# Antibody substitutions against 5-hydroxyisourate hydrolase

Target, 5-hydroxyisourate hydrolase: MSPKTHDNPLSSHVLDTSRGTPAEGIQIHLFKEDGEGWTLVGKKTTNQDGRVSGFLGWENFQKGIYKLKFDVKGYFEKTKTESFFPYVEIVFDIKDPEAHYHVPILLNPFGYTTYRGS

Starting Fv, with heavy (HC) and light (LC) chains each numbered sequentially: VH: QVQLQQSGPRLVRPSQTLSLTCAISGDSISSDGSFWSWIRQSPSRGLEWLGRTIIFGGVHNDYAVSVKSRITVNPDTSRNQFTLQLNSVTPEDTALYYCARIGPYKEGGYYNALAYWGQGTLVTVSS VL: QSALTQPASVSGSPGQSITISCTGTSSDVVKYLVVNWYQQHPDKAPKVLLYEDSKRPSGVSSRFSGSKSGNTASLTISGLQAEDQADYHCSSYARNSLLVFGGGTKLTVL

All structures and effects on binding here are computed from a predicted interface, not measured.

## Loops around the target's T17 and K80

The first variant is LC Y32->W, at a tyrosine resting against the target's K80 and T81 (residues without HC or LC are always the target's). It scores about level with the starting design, which remains the parent. Tryptophan touches only K80, so the larger ring apparently adds nothing.

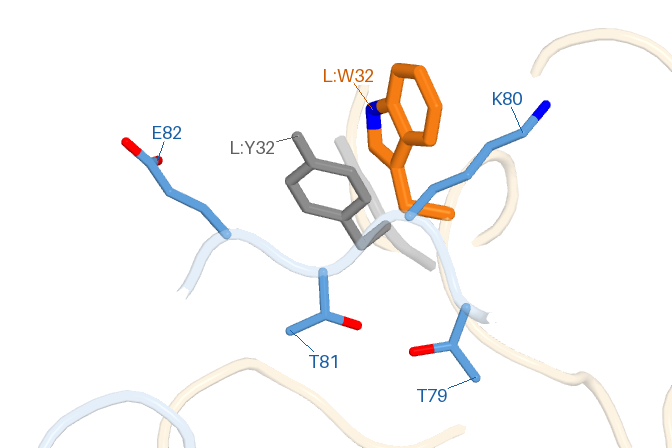
LC Y32->W beside T79 through E82, with the old side chain gray, the new one orange and target residues blue. Each close-up shows one of several predicted models, with close polar atoms joined by dashes; the discussion ignores those that don't recur across predictions.

HC R52->G removes an arginine that hydrogen-bonds to the T17 backbone. Predicted binding is weaker, and the antibody cannot be placed reliably. Glycine may cost both the bond and the support a long side chain gives neighboring loops.

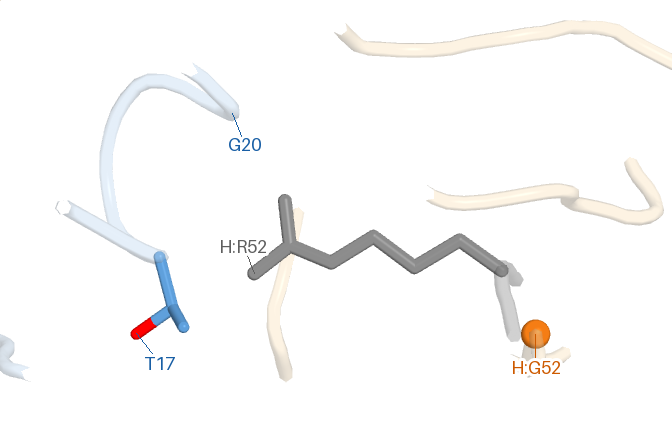
HC R52->G with T17 and G20.

HC I102->H replaces an isoleucine that grazes G20. The calculation has no clear preference, and isoleucine stays. Histidine grazes G20 too, a contact probably too slight here for polarity to matter.

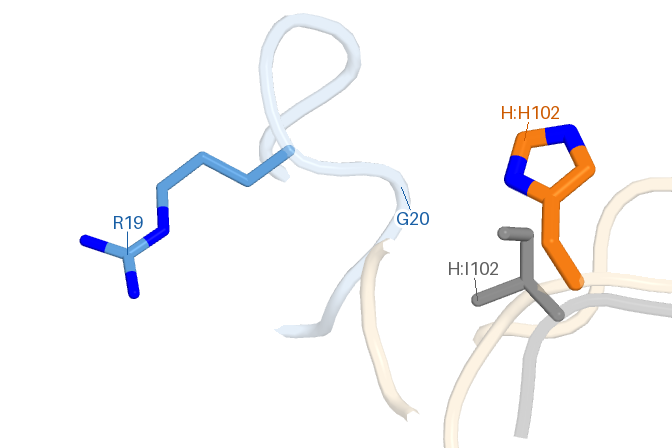
HC I102->H near R19 and G20.

## CDR-H2 and the L106 patch

HC F56->W enlarges a ring that lies against P104, I105, L106 and Y115. The variant scores below the parent. No dependable pose emerges; tryptophan may be too bulky for this hydrophobic patch.

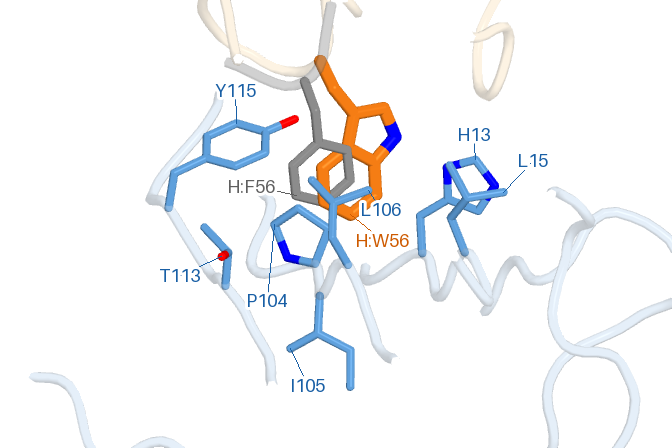
HC F56->W among H13, L15, P104, I105, L106 and Y115.

HC F56->V puts a small, branched side chain on the same patch. It is disfavored, again with an uncertain pose. Valine is hydrophobic but presumably too short to cover what the ring covers.

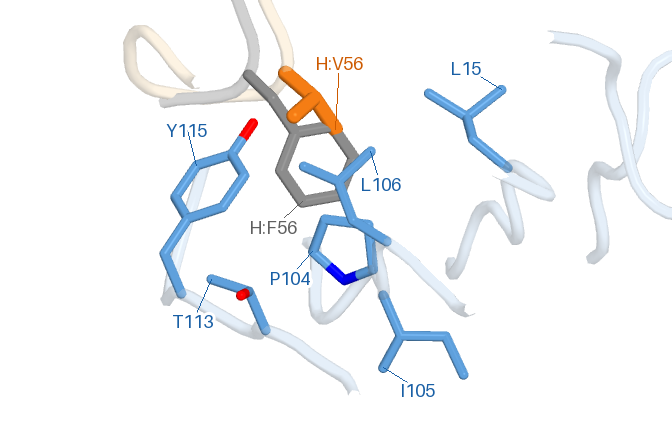
HC F56->V laid onto the parent's pose, with P104, I105, L106 and Y115.

HC F56->M comes paired with HC F35->V, which removes a ring from beside T17. Predicted binding weakens, and the complex is too uncertain to read. Lost aromatic packing is a plausible cause, though this variant cannot apportion it. The starting design is still the parent.

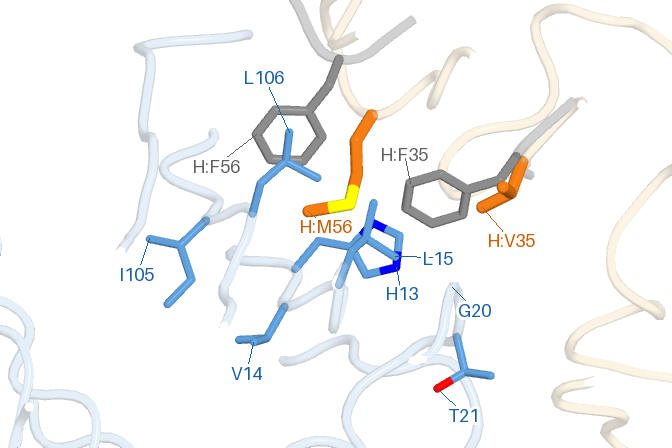
HC F56->M and HC F35->V laid onto the parent's pose, near H13, L15, G20 and L106.

## The light chain at E82 and S18

LC K31->G removes a lysine that forms a salt bridge with E82. The calculation favors it, and it becomes the parent. Glycine only brushes K80, so the contacts do not explain the gain. An exposed salt bridge can be worth little, and glycine may let the loop relax.

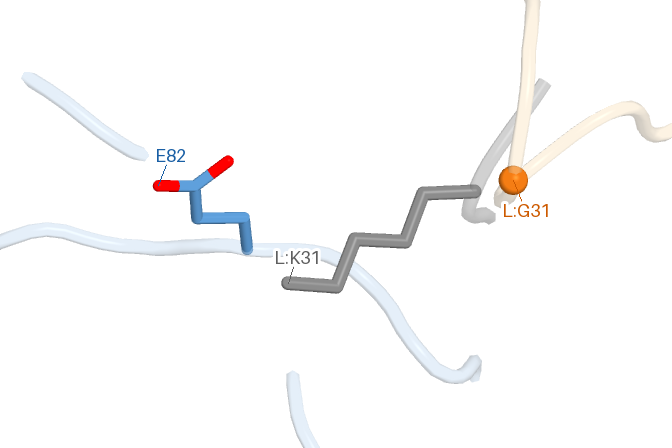
LC K31->G with E82.

LC Y93->Q replaces a tyrosine that, in this parent, lies against S18 and R19 and hydrogen-bonds to the R19 backbone. The variant scores above the parent and is carried forward. Glutamine keeps only the S18 contact, and the pose shifts. HC F35 reaches L15, while HC F56 meets H13 and bonds to Y115 through its own backbone. HC R52 loses its T17 bond, and HC H60 leaves T113. A smaller residue here may let the heavy chain seat better.

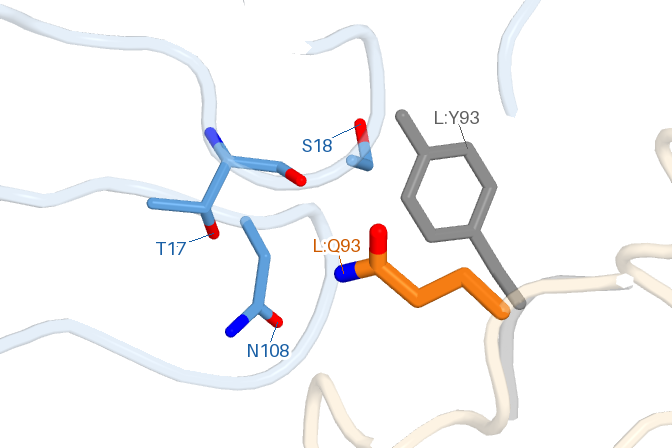
LC Y93->Q with T17, S18 and N108, the old binder laid onto the new pose.

## Heavy-chain loops at Y115 and the R19 turn

HC G58->R adds a long side chain where glycine skims Y115. Predicted binding is stronger, so arginine joins the parent. It lies against Y115, and LC Q93 gains a hydrogen bond to the S18 backbone. Arginine's flat, charged tip suits aromatic rings, which may explain the gain.

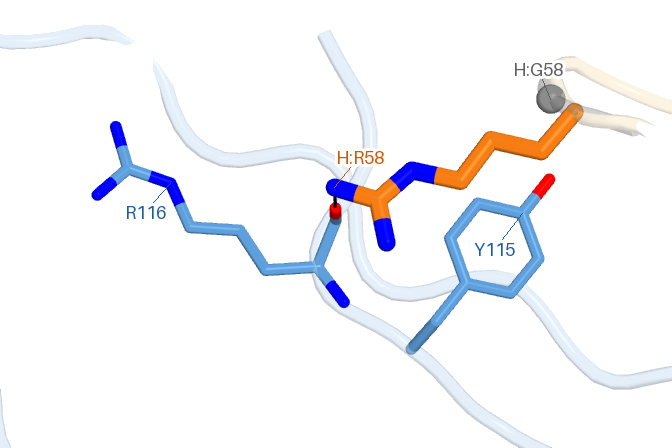
HC G58->R beside Y115 and R116.

HC N112->D alters an asparagine that hydrogen-bonds to the backbone of T17 and S18. The variant scores far below the parent and has no trustworthy pose. Aspartate is similar in shape but lacks the amide's hydrogen-bond donor, and probably sets a negative charge against backbone carbonyls.

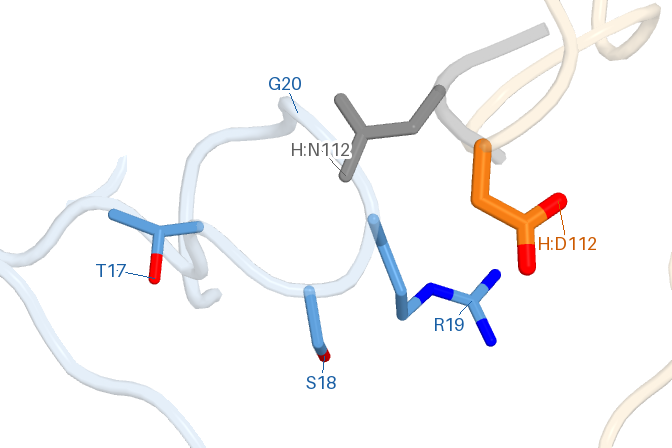
HC N112->D with T17, S18, R19 and G20.

HC G108->M replaces a glycine in glancing contact with R19, G20 and T21. The calculation disfavors it. Methionine finds no lasting partner, although LC S97 gains a hydrogen bond to N108. CDR-H3 may need glycine's flexibility or small size here.

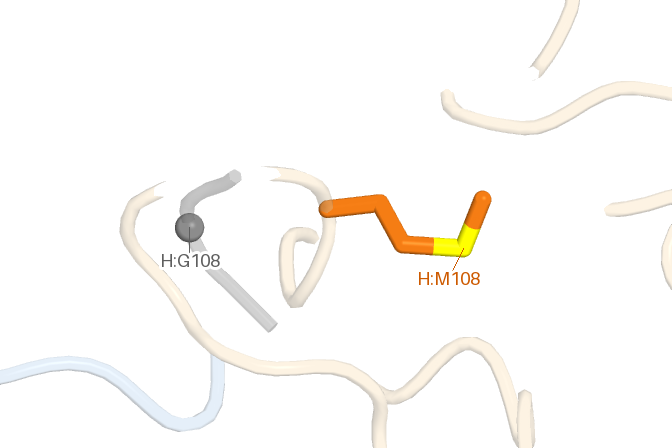
HC G108->M, the old binder laid onto the new pose, with no target residue close enough to draw.

## Both chains across S18, L106 and F110

HC H60->F and LC Q93->V come together. The histidine contacts L106 and Y115; the glutamine touches S18 and bonds to its backbone. Predicted binding is far stronger, and both are kept. Phenylalanine has the same partners as histidine, and valine stays against S18 without the bond. Elsewhere, HC F56 gains I105, LC Y32 meets P109, and LC S97 hydrogen-bonds to T17. Less polar side chains may fit these surfaces better, but neither substitution can be credited alone.

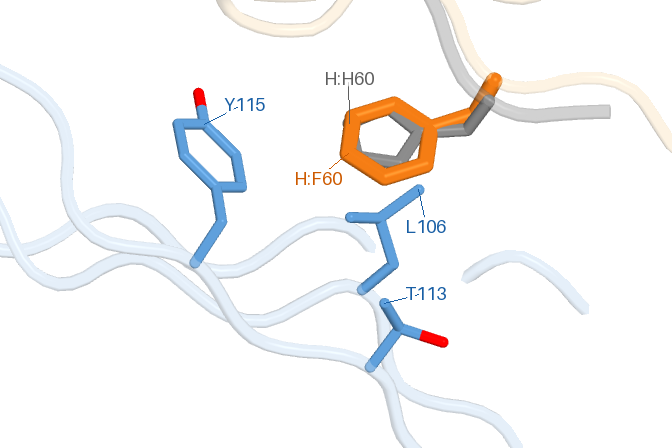
HC H60->F with L106, T113 and Y115.

LC L33->F enlarges a leucine with no consistent target contact, while LC V93->G removes the side chain touching S18. The pair is strongly disfavored. Phenylalanine reaches F110, but glycine loses hold of the target. HC R52 regains its T17 bond, HC K106 forms a salt bridge with D49, and HC N112 meets R19. In exchange, HC F56 loses I105, HC Y111 leaves R19, and HC N112 loses its T17 backbone bond. The losses seem to outweigh the gains, and either substitution could be responsible.

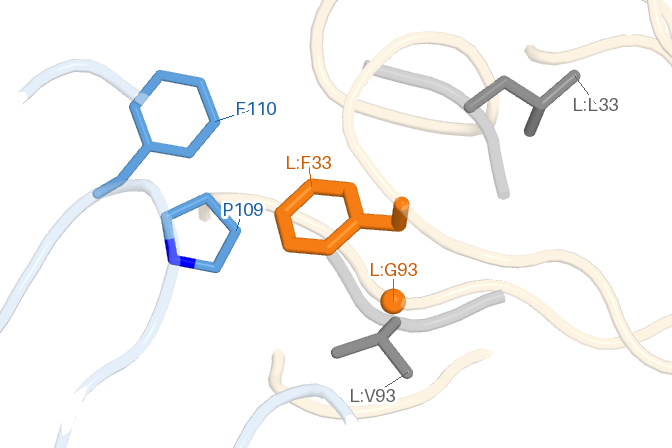
LC L33->F and LC V93->G with P109 and F110, the old binder laid onto the new pose.

HC F56->M, now alone, replaces a ring that spans H13, V14, L15, P104, I105 and L106. Predicted binding is much weaker. Methionine keeps H13, L15, L106 and its backbone's bond to Y115, but loses V14, P104 and I105. Together with the tryptophan and valine variants, this suggests that the site selects for a phenyl ring's size and shape.

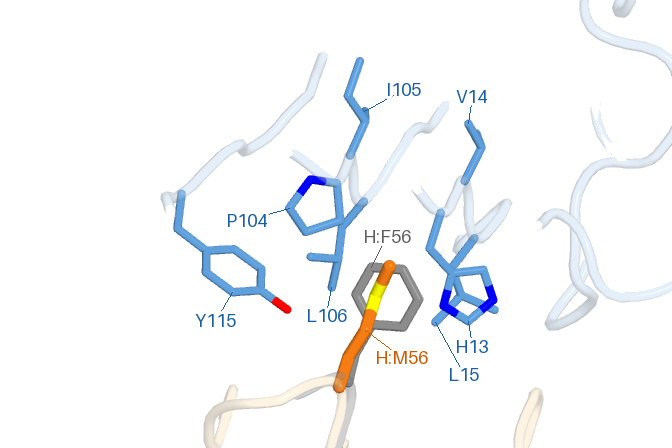
HC F56->M among H13 through L15, P104 through L106, and Y115.

HC I54->Y enlarges an isoleucine that lightly touches L15. The variant scores below the parent. Tyrosine presses against L15 and L106, while LC S97 loses its packing with N108. Extra bulk on one side may unseat the other.

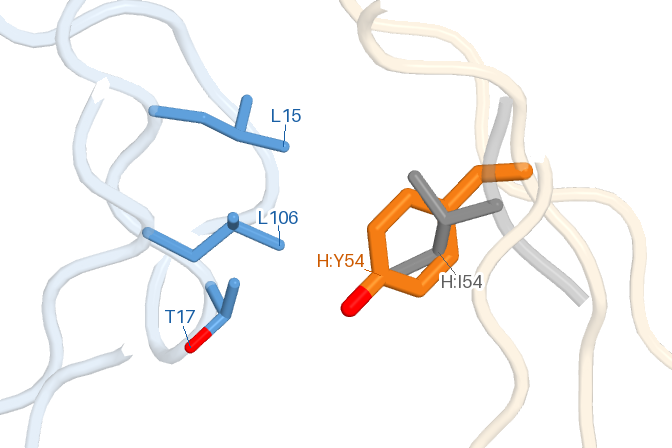
HC I54->Y near L15, T17 and L106.

## The whole interface

The best design carries HC G58->R, HC H60->F, LC K31->G and LC Y93->V, the last by way of glutamine. It scores far above the start, and its interface is predicted with confidence.

Final sequence: VH: QVQLQQSGPRLVRPSQTLSLTCAISGDSISSDGSFWSWIRQSPSRGLEWLGRTIIFGRVFNDYAVSVKSRITVNPDTSRNQFTLQLNSVTPEDTALYYCARIGPYKEGGYYNALAYWGQGTLVTVSS VL: QSALTQPASVSGSPGQSITISCTGTSSDVVGYLVVNWYQQHPDKAPKVLLYEDSKRPSGVSSRFSGSKSGNTASLTISGLQAEDQADYHCSSVARNSLLVFGGGTKLTVL

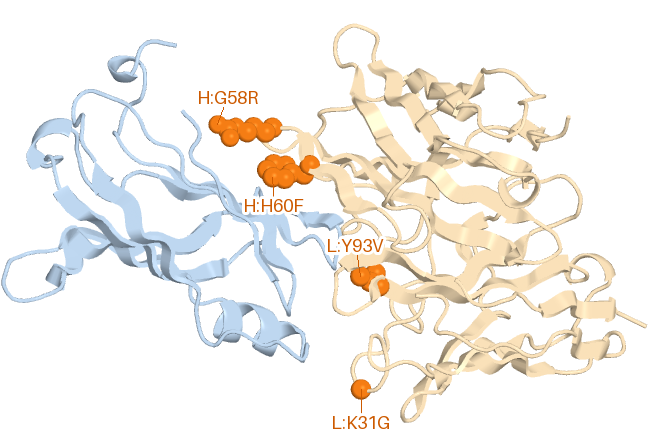
The final complex, with the target pale blue, the binder pale orange and side chains that differ from the start as orange spheres.

The predictions favor well-fitted aromatic packing around L15, L106 and Y115. Phenylalanine at HC 56 is preferred over every alternative tried, accompanied in the final model by HC F35 and HC F60. HC R58 lies against Y115 and bonds to the R116 backbone.

Along T17 to R19, they favor a neutral amide at HC 112 that bonds to the target's backbone, and apparently a modest side chain at LC 93. HC Y111 packing and an LC E52 salt bridge hold R19 in the model, though neither position is varied. At LC 31, glycine is preferred to lysine.

The calculations argue against a negative charge at HC 112, extra bulk at HC 54 or HC 108, and, in the starting pose, glycine at HC 52. A new contact is no sure gain when it disturbs the fit elsewhere.